The target is a haloacid dehalogenase-like hydrolase from Gammaproteobacteria.

Target sequence: MLVIFDCDGVLVDSEPLAAAVFSAELARLGLSMSADACYREFHGHSLAYCFDWIERKFDCRLPDAFAAQLSVATDSTFSQQLQAVPGVKAVVEELERRHISYCVASNGGHKKIANSLAITGLARYFSRDKGNCFSVDDVATGKPAPDLFLYAAESMGVPPAFTTVVEDSAAGVRAATSAGMHLFVYDPMENFAAQPDLRKFARMQDLLALLLPRGC

Starting binder sequence: MSLLKEMYEGLSEEEKEEIKEYYKKQPKFRKNAKKRLEKAKERLKKVDDPEELKEILESEIKFYEELL

This is the structural model for those sequences.
Amino acid sequence: MLVIFDCDGVLVDSEPLAAAVFSAELARLGLSMSADACYREFHGHSLAYCFDWIERKFDCRLPDAFAAQLSVATDSTFSQQLQAVPGVKAVVEELERRHISYCVASNGGHKKIANSLAITGLARYFSRDKGNCFSVDDVATGKPAPDLFLYAAESMGVPPAFTTVVEDSAAGVRAATSAGMHLFVYDPMENFAAQPDLRKFARMQDLLALLLPRGC
Amino acid sequence: MSLLKEMYEGLSEEEKEEIKEYYKKQPKFRKNAKKRLEKAKERLKKVDDPEELKEILESEIKFYEELL
Repeated sequence: MLVIFDCDGVLVDSEPLAAAVFSAELARLGLSMSADACYREFHGHSLAYCFDWIERKFDCRLPDAFAAQLSVATDSTFSQQLQAVPGVKAVVEELERRHISYCVASNGGHKKIANSLAITGLARYFSRDKGNCFSVDDVATGKPAPDLFLYAAESMGVPPAFTTVVEDSAAGVRAATSAGMHLFVYDPMENFAAQPDLRKFARMQDLLALLLPRGC
Repeated sequence: MSLLKEMYEGLSEEEKEEIKEYYKKQPKFRKNAKKRLEKAKERLKKVDDPEELKEILESEIKFYEELL
């Protein structure tokens, strides 16, 4: 069995912070978009998608340096404020103890993933050196395409039928479904739309009871 | 019912055989599968695991031995 974790919103509590940084950097360009609007529009999407959406919405071209400027501002904010999702460290430690394979697969770049994991104390469980850290940089097409999850499962030596994805986004749900994988949606604020056969949970510590049989 | 038990009960023997036939021809997958098989065998020697997890490890070992 393999468990694939999304990074942002599943391992690290980064999405509100990232949205606030994005809003501030757009404001520096004279583009008015609230942190809440940035969260709603960009959550679960690649940077390429987000930049294309902004350029269409505002009928503009973002500066060539904008991606680098956003990265610097994000790194600064994350260094000061980023936390692991409550309960996720204990979940990963129990998967390790039980010899259940796990990995991370994210629409973020490898550098961004590695920095987030280092800041939050998760880098000992997930790294490229351990062979269990996968990025949109590894595939032609990120979420909502299945390619990233299929690549992660193949690299880990596990068929999709024995793979479970833990996600918090509509794009990630589509990617996992298209990959033919099992899926749990982490929805701590109970904001994810209910769907038939979609398994949701609100507390990360409850994931183990959903994955594993109760001991005798 | 745990998800892990549902995975094994939700596939027919024909579906499991199709998965094995597809992956036995994949050199990269086979290399990773050998590593997984060795880890699963070593883990099975530990005495503290619940019985259902031991049954799952035995099923994983059987799957990869038949594939390899």

Every structure and binding effect we discuss is a computed prediction, and nothing has been measured.

## Variant 1: position 29

We begin in the binder's third helix, changing phenylalanine 29 to leucine. The phenylalanine rests against a target loop, at Gly157, Val158 and Pro159. This substitution is predicted to be strongly beneficial, and the variant becomes the parent sequence, the one we build on and compare against.

Leu29 touches the target's Glu154, Gly157 and Val158, and the whole binder shifts. Its Tyr22 now reaches target Pro159 and Pro160, its Phe63 leaves Pro159, and its Tyr23 takes over from Tyr64 in hydrogen bonding to the backbone of target Gly157. The smaller hydrophobic side chain probably lets the binder settle more comfortably around this loop.

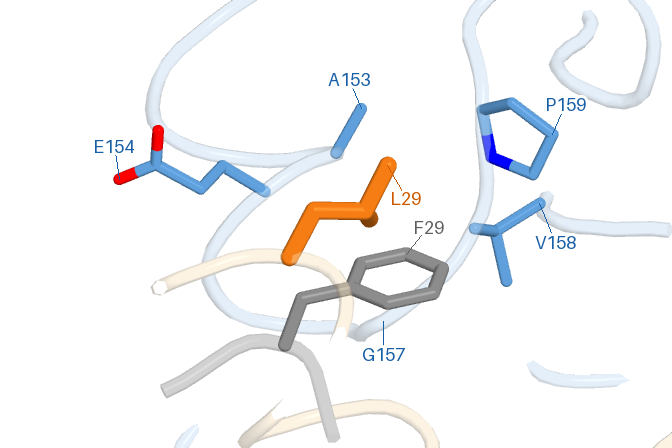
Phenylalanine 29 to leucine, with the old side chain gray, the new one orange, and target residues, including Glu154, Gly157, Val158 and Pro159, blue. Here and below, any dashes link polar atoms that lie close in one sampled model; some don't hold up in repeat predictions, and the text doesn't count them.

## Variant 2: position 52

In the fourth helix, we take glutamate 52 to arginine. The glutamate only grazes the target's Arg97. The prediction is strongly deleterious, so the parent sequence stands. Arg52 finds no lasting partner on the target. Charge may explain why so light a contact matters, since a negative side chain near Arg97 has become a positive one.

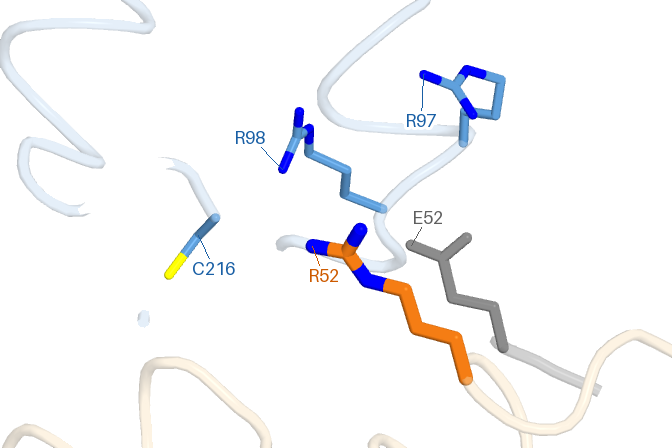
Glutamate 52 to arginine, with target Arg97, Arg98 and Cys216.

## Variant 3: position 60

Further along that helix comes glutamate 60 to arginine. Here the glutamate makes a hydrogen bond to the target's His99. The substitution is predicted to be highly deleterious, and the binder can no longer be placed reliably on the target. Arginine is longer, positive and a hydrogen bond donor, so it is unlikely to stand in for a carboxylate beside that histidine.

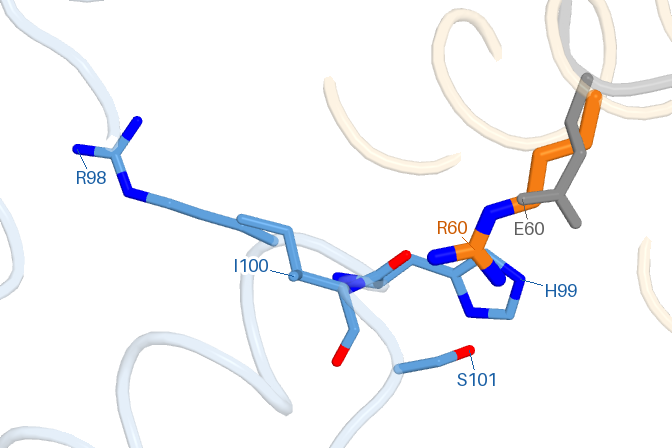
Glutamate 60 to arginine, overlaid on the parent's pose, with target Arg98, His99, Ile100 and Ser101.

## Variant 4: position 4

Now to the first helix, and leucine 4 to histidine. The leucine lies against the target's Met1 and Phe162. The predicted effect is strongly deleterious, leaving the binding arrangement uncertain. Both target side chains are nonpolar, and a polar imidazole would presumably give up water there for little in return.

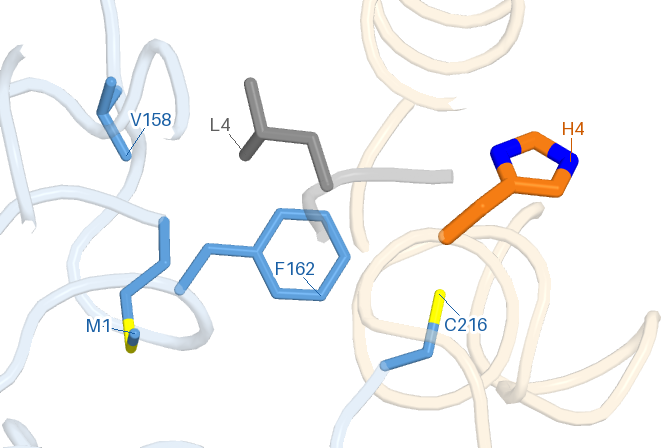
Leucine 4 to histidine, superimposed on the parent's pose, with target Met1, Val158 and Phe162.

## Variant 5: position 53

Back in the fourth helix, consider leucine 53 to asparagine. The leucine leans on the target's His99. This one is predicted to be deleterious, and leucine stays. Asn53 still touches His99, but the hydrogen bond from binder Glu60 to that histidine disappears. Perhaps leucine's nonpolar surface helps hold the ring where the glutamate can reach it.

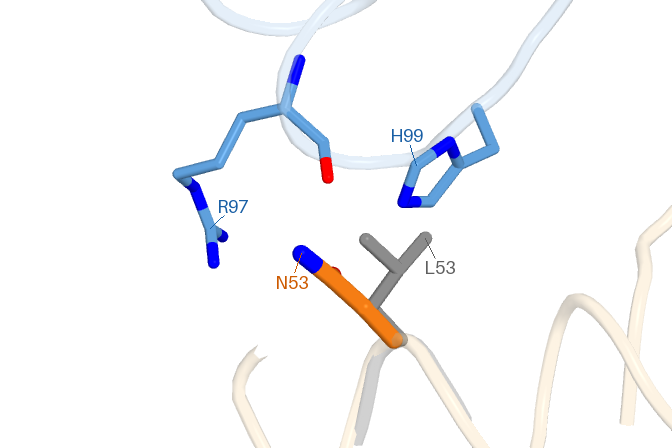
Leucine 53 to asparagine, beside target Arg97 and His99.

## Variant 6: position 29

Next is leucine 29 to histidine, where the third helix meets the target's Glu154, Gly157 and Val158. Histidine is predicted to be strongly deleterious, and no dependable bound arrangement emerges. Both phenylalanine and histidine fare worse than leucine here, which suggests that a flat ring fits poorly, with polarity a possible further cost.

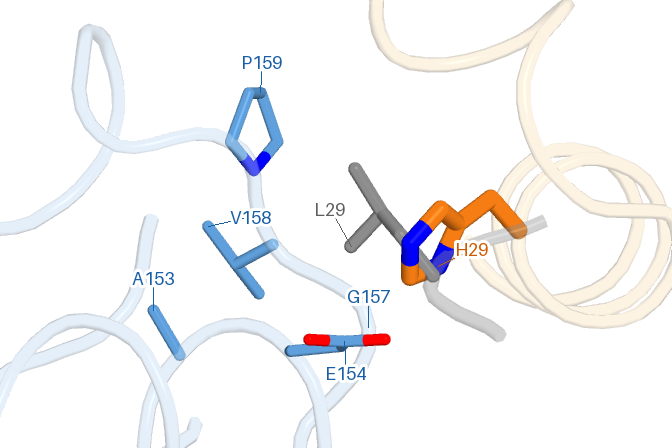
Leucine 29 to histidine, with target Glu154, Gly157, Val158 and Pro159.

## Variant 7: position 36

Two turns along the same helix, we change arginine 36 to phenylalanine. The arginine hydrogen bonds to Ser101, on a target strand, and touches the target's Gly157. We get a large deleterious effect in the prediction, with the binder's position unresolved. A likely reason is that a rigid ring offers neither the reach nor the hydrogen bond donors to link strand and loop.

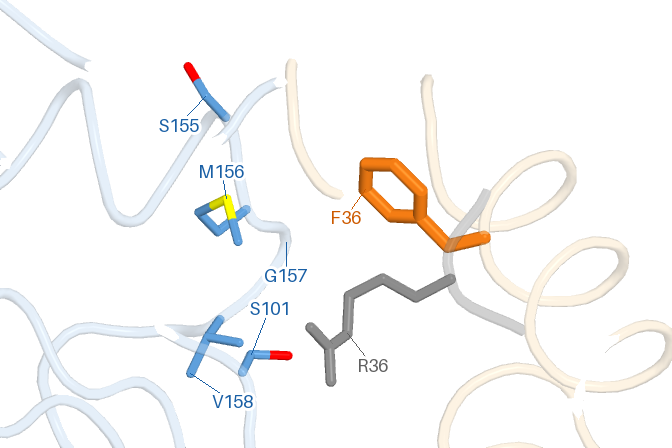
Arginine 36 to phenylalanine, overlaid on the parent's pose, with target Ser101, Gly157 and Val158.

## Variant 8: position 7

What about methionine 7 to tryptophan? From the first helix, this methionine nestles against the target's Met1 and Phe162. The change is predicted to be highly deleterious, and the modelled complex is too uncertain to read contacts from. Tryptophan is also hydrophobic, so the trouble is probably its bulk and rigidity in a space that a slender chain had filled.

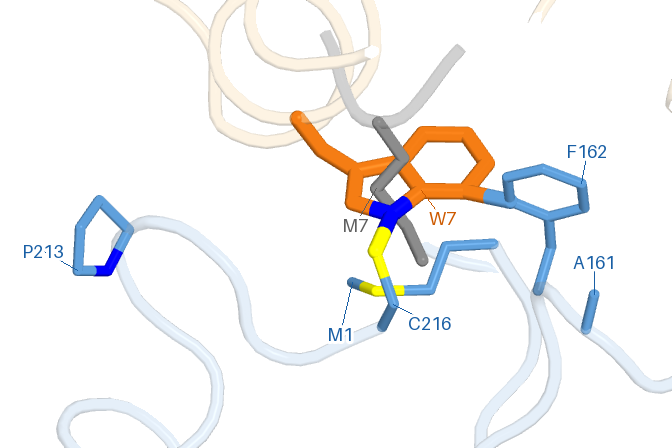
Methionine 7 to tryptophan, with target Met1, Ala161 and Phe162.

## Variant 9: position 8

Next door, we have tyrosine 8 to tryptophan. The tyrosine contacts the target's Phe162. Tryptophan is predicted to be deleterious, so it is not kept. Trp8 still meets Phe162, and binder Tyr64 even regains its hydrogen bond to the backbone of target Gly157. These contacts do not explain the result.

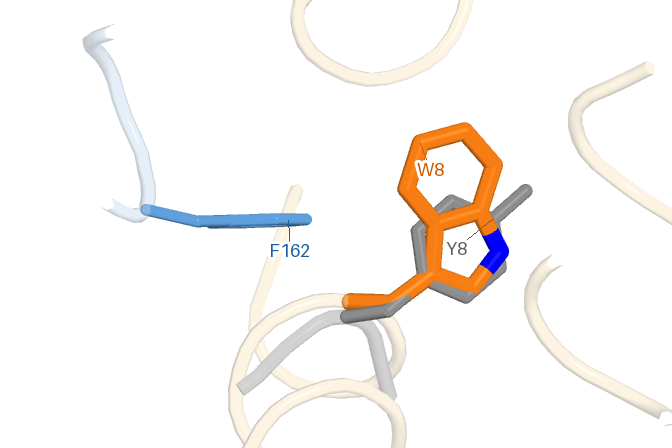
Tyrosine 8 to tryptophan, beside target Phe162.

## Variant 10: position 32

In the third helix, take asparagine 32 to glutamine. The asparagine hydrogen bonds to the backbone of target Glu154 and touches the neighbouring Ser155. The prediction comes out strongly deleterious, with no trustworthy placement of the binder. Glutamine carries the same amide, one methylene further out. Because a backbone partner has little freedom to move, that extra length may be enough to spoil the bond.

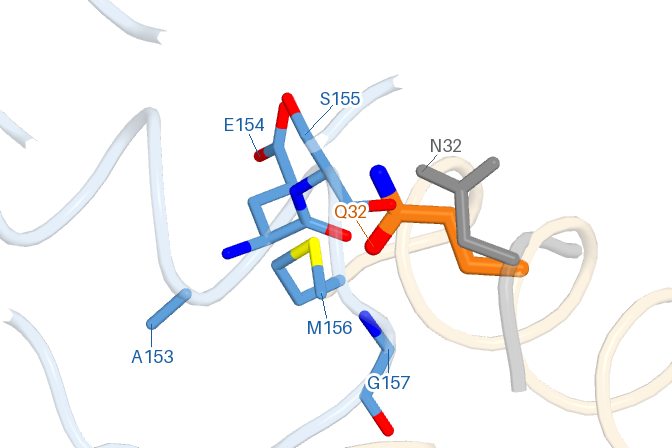
Asparagine 32 to glutamine, superimposed on the parent's pose, with target Glu154, Ser155 and Gly157.

## Variant 11: position 23

We move to the second helix for tyrosine 23 to phenylalanine. The tyrosine sits against the target's Pro159 and hydrogen bonds to the backbone of Gly157. Removing the hydroxyl is predicted to be beneficial, and Phe23 joins Leu29 in the parent sequence.

The ring keeps its contact with Pro159, while binder Tyr64 picks up the hydrogen bond to Gly157. One reading is that the two tyrosines compete for the same piece of backbone, and that the binder fits better when position 23 supplies only the ring.

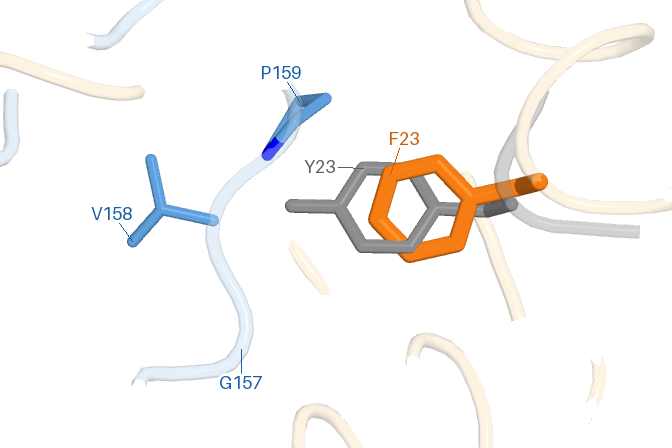
Tyrosine 23 to phenylalanine, with target Gly157, Val158 and Pro159.

## Variant 12: position 32

On this new parent, we change asparagine 32 to tyrosine. The asparagine still bonds to the backbone of target Glu154 and contacts Ser155. A strongly deleterious effect is predicted, and where the binder sits becomes unclear. Taken with glutamine, this suggests that the position needs a short polar side chain, and that longer ones overshoot.

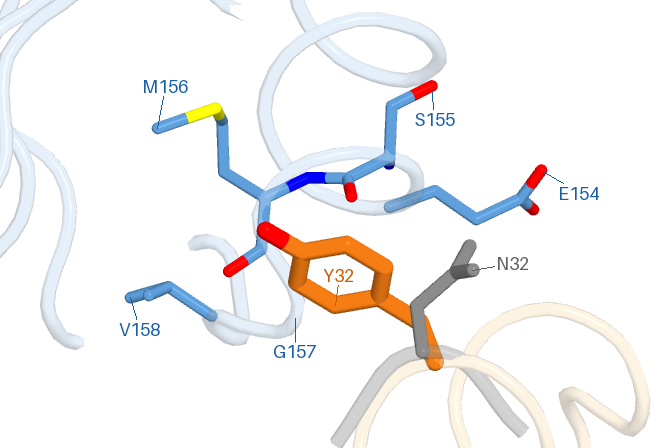
Asparagine 32 to tyrosine, overlaid on the parent's pose, with target Glu154, Ser155 and Met156.

## Variant 13: position 29

Now consider leucine 29 to glutamate. In the current parent, the leucine touches the target's Glu154, Gly157, Val158 and Pro159. Glutamate is predicted to be highly deleterious and yields no reliable complex. It would put a negative charge against a largely nonpolar loop and near Glu154, both plausible penalties. Of the residues tried here, the aliphatic leucine fares best.

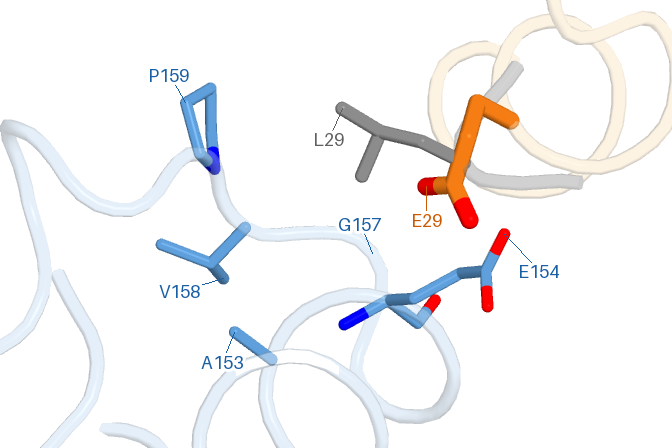
Leucine 29 to glutamate, with target Glu154, Gly157, Val158 and Pro159.

## Variant 14: position 63

In the fourth helix, we take phenylalanine 63 to isoleucine. This phenylalanine rests on the target's Phe162. The substitution is predicted to be beneficial, so the parent sequence now carries Ile63 along with Phe23 and Leu29.

Ile63 keeps the contact with Phe162, and the differences appear elsewhere. Binder Leu3 gains the target's Leu211 and Pro213, and binder Glu6 also reaches Pro213. Meanwhile the binder's Leu4, Tyr8 and Tyr22 lose touch with target Met1, Phe162 and Pro159, respectively. A smaller side chain may let the first helix settle toward the target's C-terminal end.

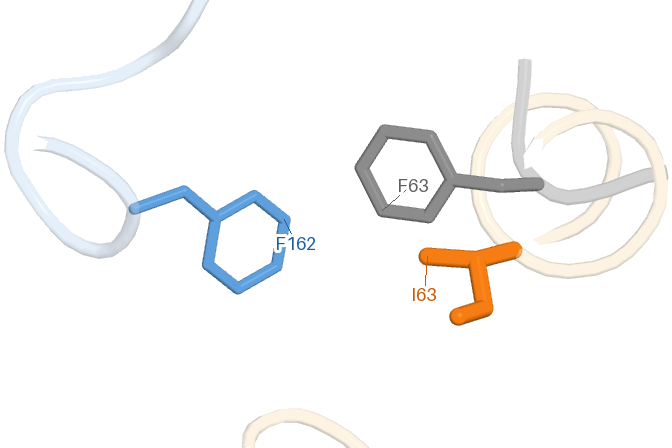
Phenylalanine 63 to isoleucine, beside target Phe162.

## Variant 15: position 6

Next comes glutamate 6 to alanine, in the first helix, where the glutamate lies against the target's Pro213. The predicted effect is neutral, and the parent sequence is unchanged. Ala6 touches the same proline, so this contact apparently needs neither the charge nor the length of glutamate.

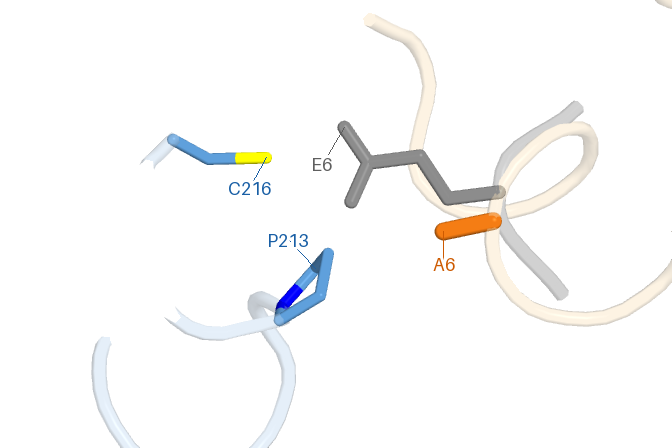
Glutamate 6 to alanine, with target Pro213 and Cys216.

## Variant 16: position 22

In the second helix, we change tyrosine 22 to leucine. The tyrosine contacts the target's Pro160. This is predicted to be neutral, and tyrosine stays. Leu22 only brushes Pro159 and Pro160, and binder Leu29 loses Pro159. However, the binder's Met7, Tyr8 and Asn32 gain contacts with target His182, Phe162 and Ser155, respectively, so the gains and losses may cancel.

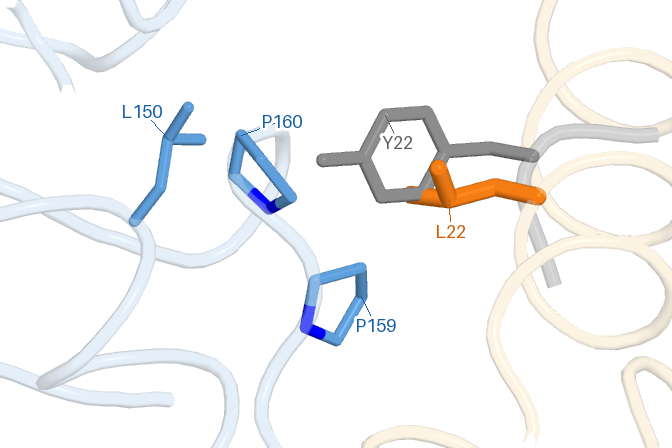
Tyrosine 22 to leucine, with target Leu150, Pro159 and Pro160.

## Variant 17: position 7

We return to the first helix for methionine 7 to threonine. The methionine still lies against the target's Met1 and Phe162. Threonine is predicted to be neutral and is not carried forward. Thr7 keeps those contacts, while binder Leu3 reaches target Ile100 and binder Leu4 regains Met1. Recall the tryptophan here: it seems the neighbours can make up for a smaller residue more easily than make room for a larger one.

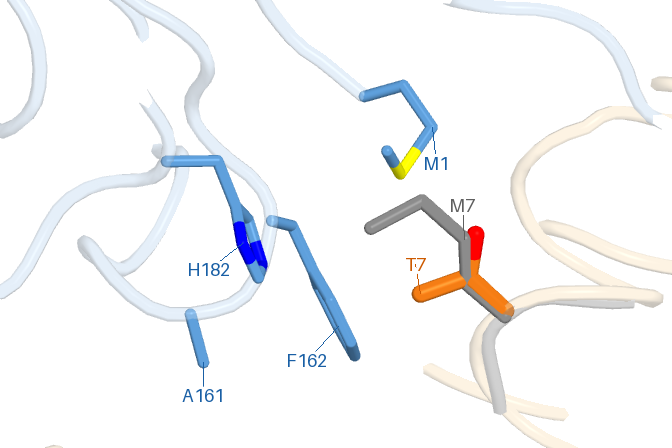
Methionine 7 to threonine, with target Met1, Phe162 and His182.

## Variant 18: position 28

In the third helix, take lysine 28 to arginine. The lysine touches Glu154 on a target helix. The prediction is neutral, so lysine remains. Arg28 lies against the target's Tyr151, Glu154 and Ser155, forming a salt bridge with Glu154 and hydrogen bonds to Ser155 and the Tyr151 backbone. These additions bring no predicted gain, possibly because they largely replace interactions with water.

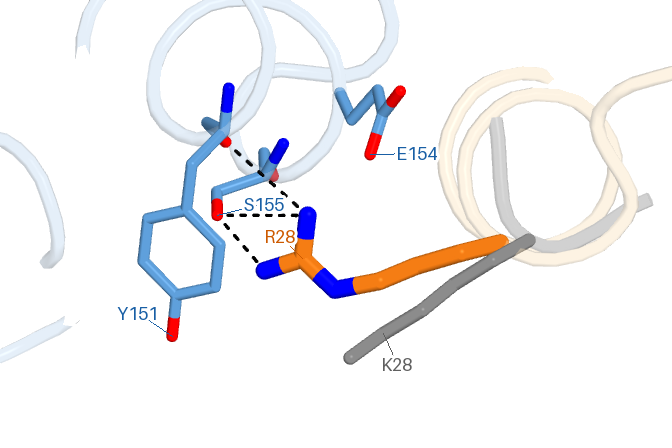
Lysine 28 to arginine, with target Tyr151, Glu154 and Ser155.

## What the predictions favor

The best design overall combines phenylalanine 29 to leucine, tyrosine 23 to phenylalanine and phenylalanine 63 to isoleucine. Together they are predicted to be strongly beneficial relative to the start, and the interface is modelled with confidence.

Final binder sequence: MSLLKEMYEGLSEEEKEEIKEYFKKQPKLRKNAKKRLEKAKERLKKVDDPEELKEILESEIKIYEELL

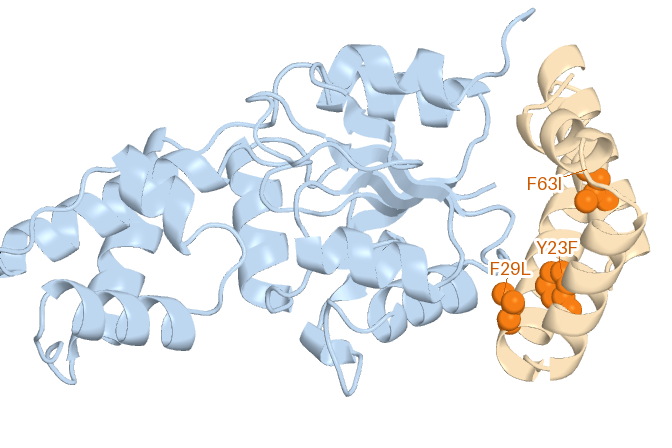
The final complex, with the target pale blue, the binder pale orange, and side chains that differ from the start as orange spheres.

So what does this target want? Chiefly, the predictions favor well-fitted hydrophobic cover for its loop from Gly157 to Phe162. On the binder, that means leucine at 29, phenylalanine at 23 and isoleucine at 63, with Leu4 and Met7 also gathered around the target's Phe162. The binder's Leu11, Ile19 and Leu67 join that cluster, although no variant tests them.

Around this core, the predictions favor precisely placed polar groups: binder Asn32 to the backbone of target Glu154, binder Arg36 to target Ser101, and binder Tyr64 to the backbone of target Gly157. Near the target's Arg97 and His99, they favor keeping the binder's Leu53, Glu52 and Glu60, even though neither glutamate makes a steady contact in the final model. Binder positions 6, 7, 22 and 28 have some latitude, accepting alanine, threonine, leucine and arginine, respectively.

As for what to avoid in the binder, the predictions argue against polar replacements for the leucines at 4, 29 and 53, aromatic rings at 29, 36 and 63, tryptophan at 7 or 8, longer side chains at 32, and arginine at 52 or 60.